The starting design is a 66-residue minibinder for a GIN domain-containing protein from Bradyrhizobium.

Target: ADFGRLVAQKTSVNMSGSTKLKLADAKQDMLRVVMSGSSAMTASGTAHEVSLDSAGSSRANLGGLITEQASAKIHGSGDVDLAPRQDADISVSGSAVVKLHGAVARVNSHVSGSGEIKRVP

Starting design: SSASISISAYDDGNLYAEYEEDGKSFYFKFEDGKLYPLASDEDFTEEEKEEIRKEVLELIKSLRNN

This is the structural model for those sequences.
Amino acid sequence: ADFGRLVAQKTSVNMSGSTKLKLADAKQDMLRVVMSGSSAMTASGTAHEVSLDSAGSSRANLGGLITEQASAKIHGSGDVDLAPRQDADISVSGSAVVKLHGAVARVNSHVSGSGEIKRVP
Amino acid sequence: SSASISISAYDDGNLYAEYEEDGKSFYFKFEDGKLYPLASDEDFTEEEKEEIRKEVLELIKSLRNN
């Protein structure tokens, strides 16, 4: 049996300051992550959709979280790893580097500043 | 109806949680390894509160503070 599996289909994680969290074995419909300051998050598992709003020097290591869709708005200089299979909608304002893992079918992107969005097969 | 859980982390070393379903909320603080219920909507039955507490605790166990 899968004791400890969530029945709630939407989860939000909000982080500020210098907080660090690791989410293991996620199984969500929707995961929303809001990060500020110098916070750090790592996640593994699956979700239908992940939405990330990041500011400051936060680090989102979500390459182990396999999704169908990912959206991200990143303001500042934090690094981000995501693994959408179908759609990515990424906006970077500042100098952050966003890495999209796997064979993403469709990417919409906007970069303002010195940041970049890279595909990593 | 769907349910959602929101977890917030701040520099005080605690996690704060809100379970929300159909406009009703149940709040928690996770401190020193224990999950403390805070405010809850009176329309939750005691059975519902215990099930929600277990669900919130399991999400928090999936999260690790470093």

The binder's first strand pairs with the target backbone from K10 to S16. At its other end, the binder pairs with target K22 and A24 and packs against target L21 and L23. Every structure and binding effect here is a computational call, not a measurement. Residues are the binder's unless marked as the target's.

## Step 1

Can A to P at position 3, S to K at 62 and R to E at 64 be regarded as beneficial?

Yes, predicted binding improves, and this becomes the working design. P3, in the opening loop, settles against target A8. K62, at the helix end, adds a hydrogen bond to the target D25 backbone. E64 removes a positive charge beside target K22, plausibly easing repulsion.

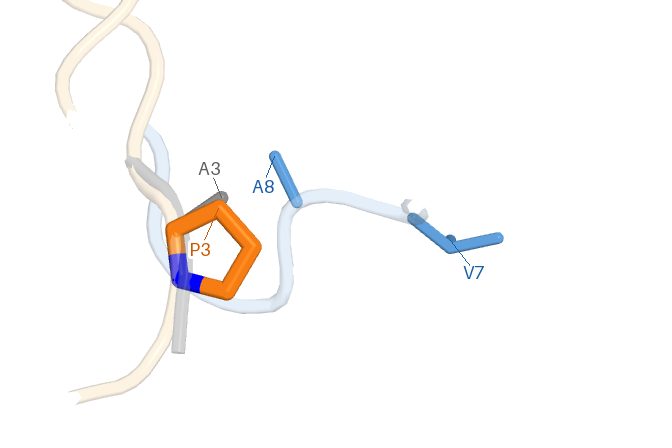
A to P at position 3 near target V7 and A8, with the old side chain gray, the new orange and target residues blue. Only one of the repeated predictions is pictured each time, with dashes for its possible hydrogen bonds; the text follows the consensus of the predictions, so the two can differ.

## Step 2

Is binding lower or higher after I to F at position 5, Y to K at 19, E to D at 21 and E to P at 64?

Far lower in the prediction, with no reliable placement of the binder. Positions 5 and 64 both pair with target strands, and proline, lacking a backbone NH, may spoil such pairing.

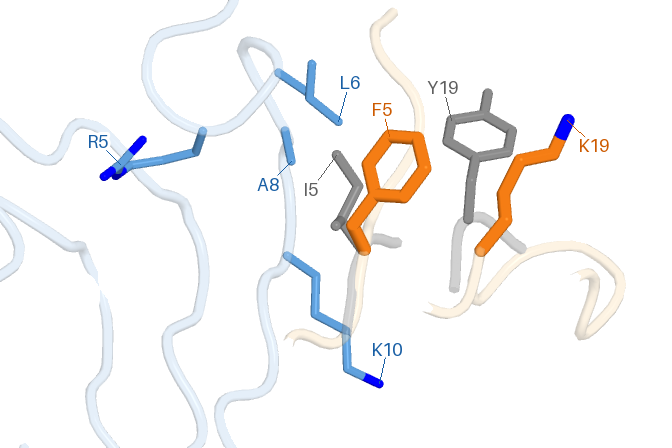
I to F at 5 and Y to K at 19, with target R5, L6, A8 and K10.

## Step 3

What's the verdict on P to A at position 3, S to T at 6, S to N at 8 and L to M at 63?

Indifferent: predicted binding hardly changes, so the working design stays. A3 still meets target A8, and N8 preserves a hydrogen bond to target N14. T6 trades its own for packing on target S12, while M63 reaches target L21 as well as L23.

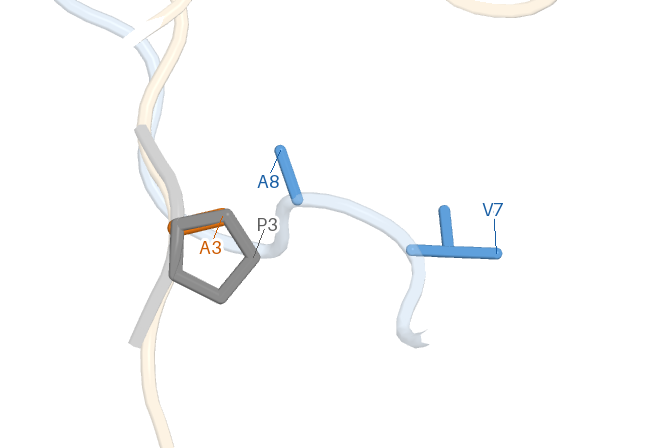
P to A at 3, with target V7 and A8.

## Step 4

How do S to H at position 6, S to Q at 8, A to T at 9 and E to I at 55 affect recognition?

Modelled recognition suffers greatly, and the edits are dropped. I55, on the helix, cannot keep glutamate's hydrogen bond to the target A8 backbone. Yet all three edited strand residues form hydrogen bonds, so contacts hardly explain so large a fall.

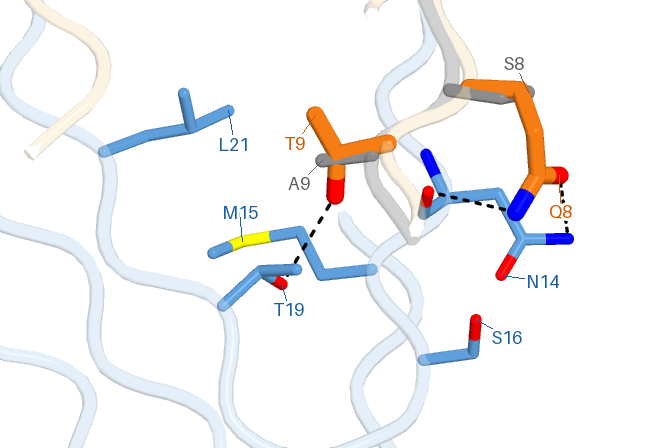
A to T at 9 and S to Q at 8, with target N14, S16 and T19.

## Step 5

Do S to G at position 6, A to V at 9, E to Q at 55 and E to R at 64 disrupt association?

Yes, predicted association weakens. G6 and the unedited S8 lose their hydrogen bonds to target N14, and glycine may loosen the strand. R64 returns a positive charge to target K22's neighborhood.

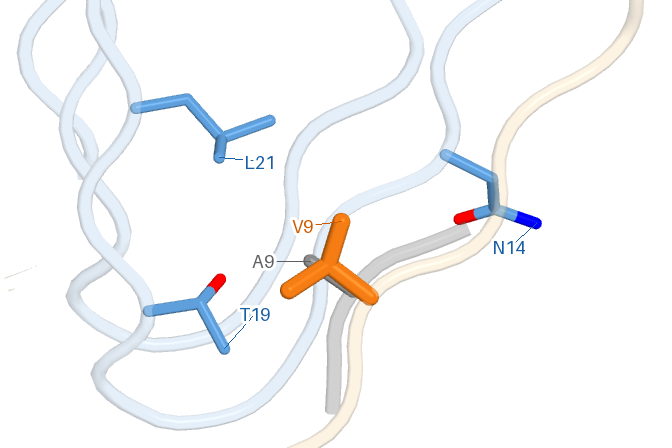
A to V at 9, with target N14, T19 and L21.

## Step 6

Are S to T at position 6, D to E at 11, E to V at 21 and L to M at 63 beneficial?

Yes, computed binding improves, and all four carry forward. The longer E11 adds packing and a second hydrogen bond at target S18. T6 and M63 repeat their contacts from the neutral step 3, and V21 makes no lasting contact, so E11 may matter, though it is not isolated.

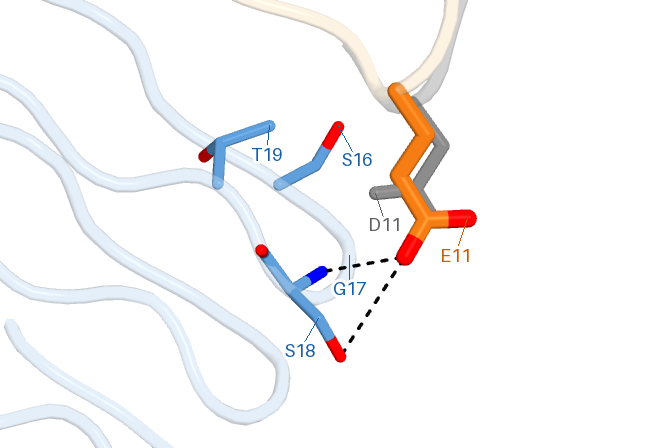
D to E at 11, with target G17 and S18.

## Step 7

Does binding fall or rise after I to Y at position 7, A to F at 9, K to L at 62 and N to Q at 65?

It is predicted to fall. The rings add packing, Y7 on target T11 and F9 on target V13, M15, T19 and L21. However, L62 gives up target D25, and E11 loses part of its hold on target S18.

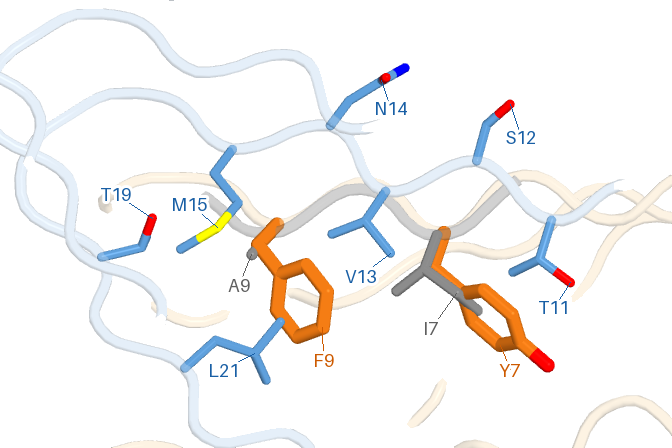
A to F at 9 and I to Y at 7, with target T11, V13, M15 and L21.

## Step 8

What's the verdict on S to T at position 4, E to Q at 11, L to Q at 59 and K to R at 62?

Unfavorable: much weaker predicted binding. Q11 loses both hydrogen bonds to target S18, perhaps because an amide accepts them less well than a carboxylate. R62 no longer packs on target D25, though Q59 gains a hydrogen bond to target Q28.

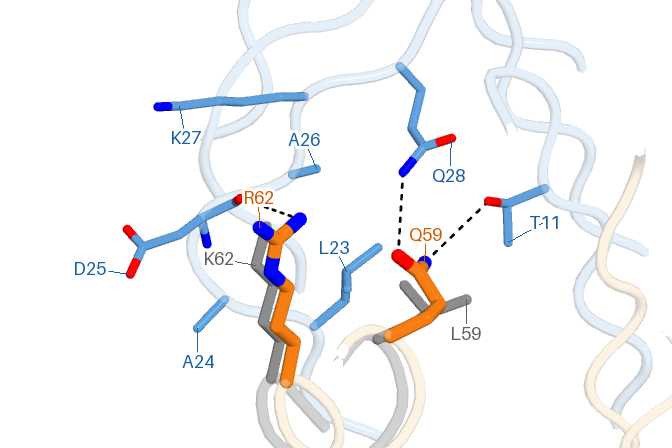
K to R at 62 and L to Q at 59, with target D25 and Q28.

## Step 9

What do S to D at position 2, S to N at 8, Y to E at 10 and F to Y at 30 do for recognition?

Modelled recognition improves, making this the working design. D2 turns packing on target K10 into a salt bridge, and N8 restores a hydrogen bond to target N14. E10 only grazes the target, and Y30 has no regular contact.

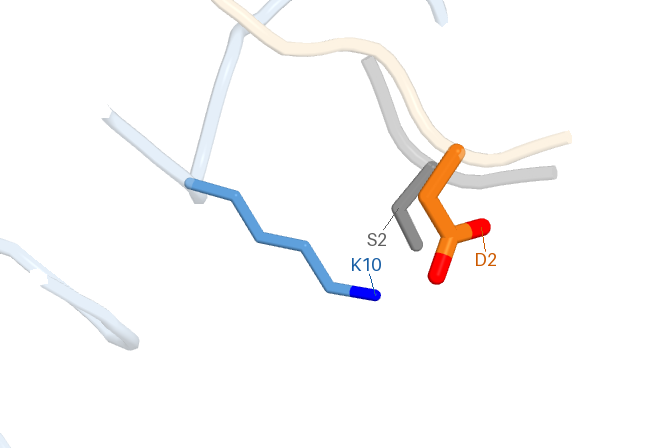
S to D at 2, with target K10.

## Step 10

Do P to A at position 3, E to D at 11 and E to S at 55 disrupt association?

Yes, according to the prediction. Each side chain shrinks and loses reach: A3 leaves target L6 and V7, D11 leaves target T19, and S55 loses target V7 and A8.

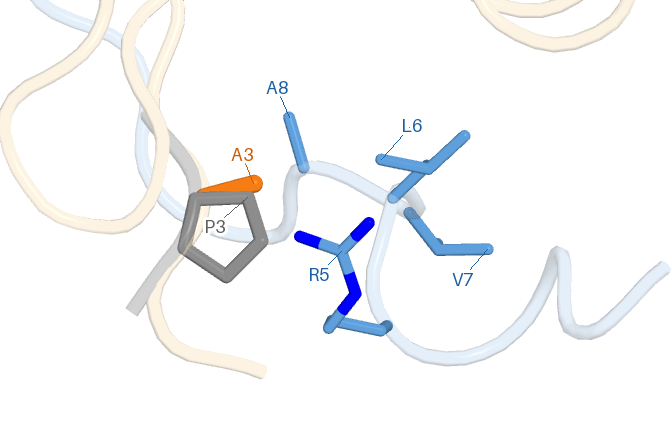
P to A at 3, with target L6, V7 and A8.

## Step 11

Can I to V at position 52, E to V at 55 and K to E at 62 count as beneficial?

No, they are predicted to be detrimental. V55 still packs on target V7 but forfeits the hydrogen bond to target A8. E62 loses contact with target D25, whose like charge may repel it.

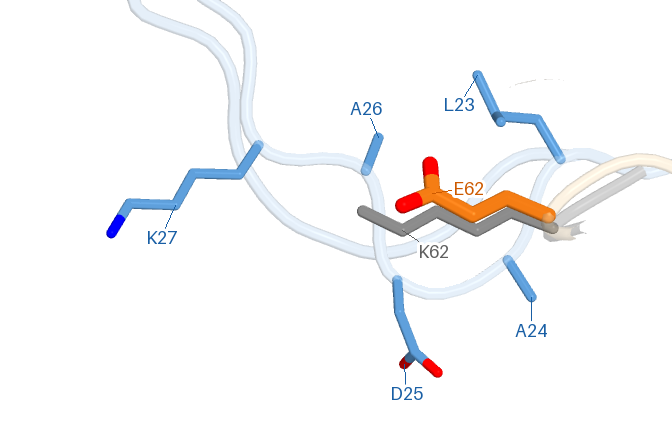
K to E at 62, with target A24 and D25.

## Step 12

Is binding lower or higher after E to Y at position 11, D to T at 22, M to F at 63 and N to S at 65?

Lower, as modelled. F63 additionally reaches target V13, but Y11 leaves the target's G17 to T19 loop and S65 loosens from target L21. Salt bridges from position 22 to target R5 and from D2 to target K10 disappear.

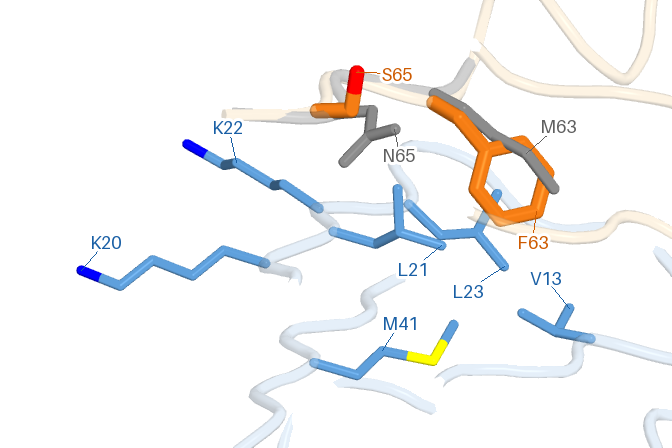
M to F at 63 and N to S at 65, with target V13, L21 and L23.

## Step 13

What's the verdict on N to Y at position 8, E to D at 10, K to T at 62 and N to S at 65?

Unfavorable, with a large predicted loss. Y8 packs on target N14 without asparagine's hydrogen bond, and the short T62 misses target D25. D2's salt bridge and E11's hydrogen bond also go.

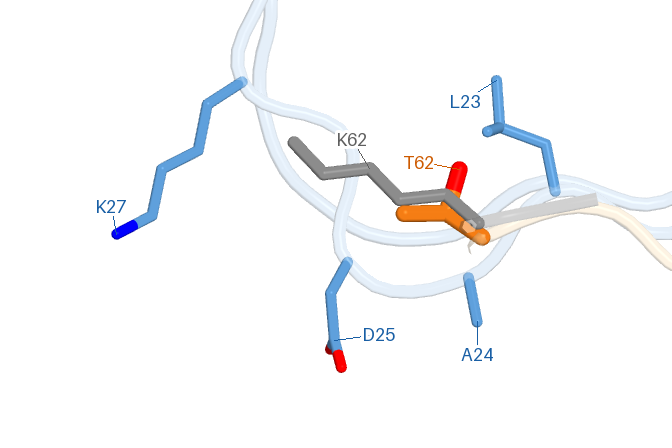
K to T at 62, with target A24 and D25.

## Step 14

How does recognition respond to E to R at position 11, L to M at 15, E to I at 51 and E to W at 64?

It suffers in the model. W64 adds packing on target K22 and A24, and I51 on target L6. R11, though, loses target G17 and S18, suggesting this loop suits an acid better.

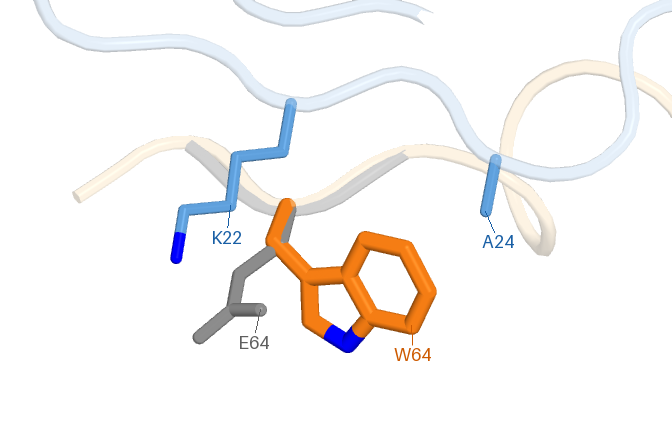
E to W at 64, with target K22 and A24.

## Step 15

Do Y to V at position 19, E to D at 48, E to I at 55 and N to Y at 66 disrupt association?

Yes, computed association drops. I55 and Y66 gain packing, but V19 and I55 cannot hydrogen-bond to the backbone of target L6 and A8 as their predecessors do. The shorter D48 misses target L6.

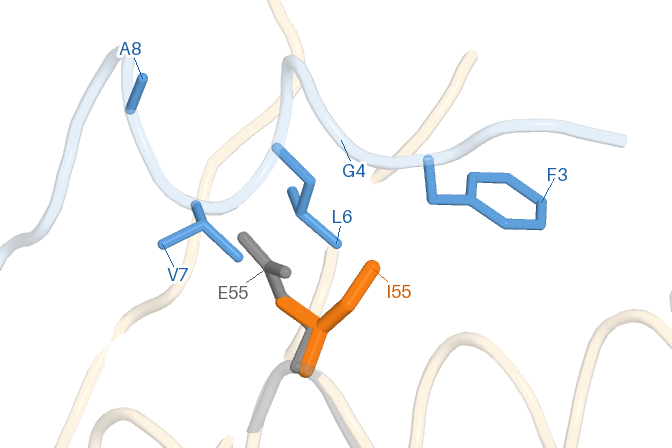
E to I at 55, with target F3, L6, V7 and A8.

## Step 16

Are I to K at position 5, I to V at 7, N to F at 8 and I to Y at 52 beneficial?

No, the prediction is much worse and yields no trustworthy complex. Three edits alter the first pairing strand. Both variants replacing I5 end this way, hinting that it matters, although neither tests it alone.

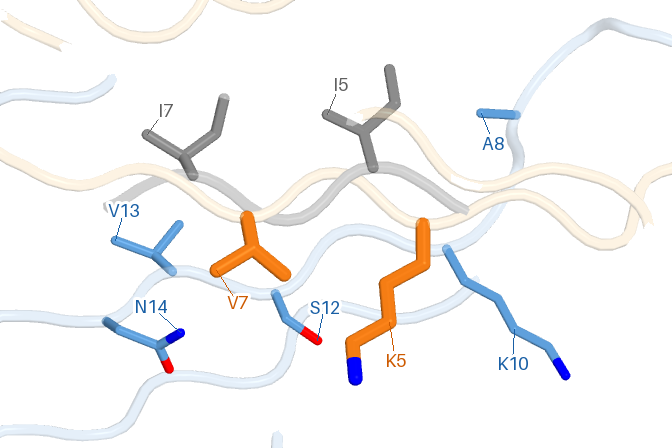
I to V at 7 and I to K at 5, overlaid on the earlier pose with target A8, K10 and V13.

## Step 17

Where does binding go after A to V at position 9, E to R at 48, E to P at 55 and M to K at 63?

Sharply down in the model, and the binder shifts. V9 gains packing, but R48, P55 and K63 all lose their target contacts. Proline may distort the helix, and lysine seems ill suited to target L21 and L23.

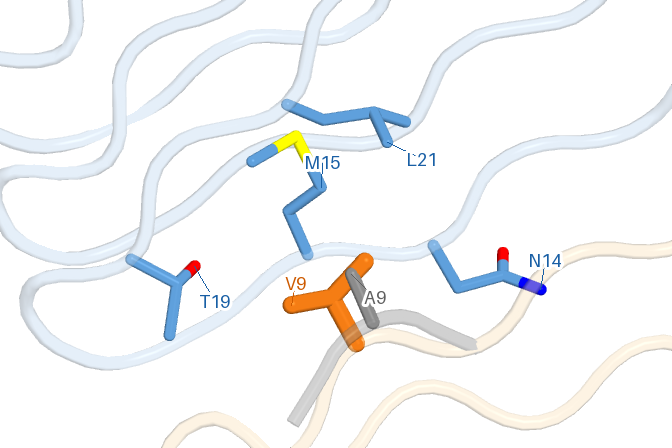
A to V at 9, with target M15, T19 and L21.

## Step 18

What's the verdict on Y to F at position 19, D to N at 22, E to Q at 51 and K to R at 62?

Unfavorable: weaker predicted binding. F19 lacks the hydroxyl that bonds to the target L6 backbone, neutral N22 loses the salt bridge to target R5, and R62 lets go of target D25.

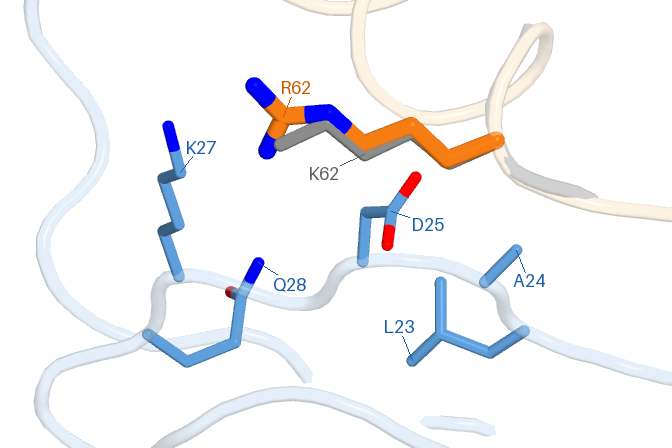
K to R at 62, with target A24 and D25.

## What the target wants

The best design comes from step 9, combining its edits with those of steps 1 and 6, and is predicted to bind far better than the start.

Final design: SDPSITINAEEDGNLYAEYEVDGKSFYFKYEDGKLYPLASDEDFTEEEKEEIRKEVLELIKKMENN

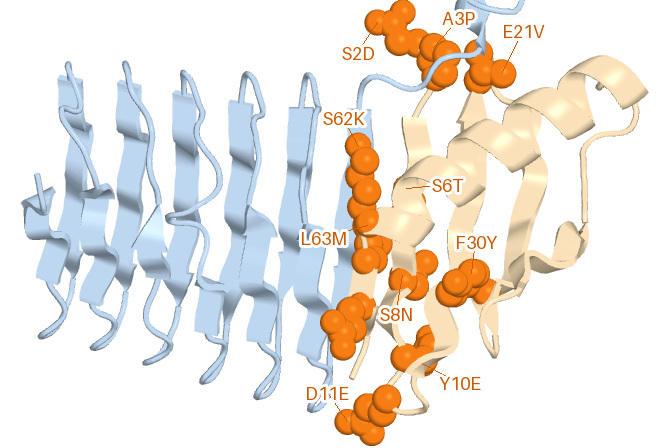
The final complex, target pale blue and binder pale orange, with changed side chains as orange spheres.

The predictions favor backbone pairing on two sides, through I5, I7 and A9 and through K62, E64 and N66. They favor nonpolar packing from P3 on target L6 to A8 and from M63 on target L21 and L23, with acids at 2 and 22 facing target K10 and R5.

They also favor side chains that hydrogen-bond to the target backbone: E11 to S18, Y19 to L6, E55 to A8 and K62 to D25. N8 adds a bond to target N14.

Edits always come in groups, so individual credit is inferred. Still, the predictions argue against replacing I5, enlarging A9, putting proline at 55 or 64, or trading those polar contacts for extra packing.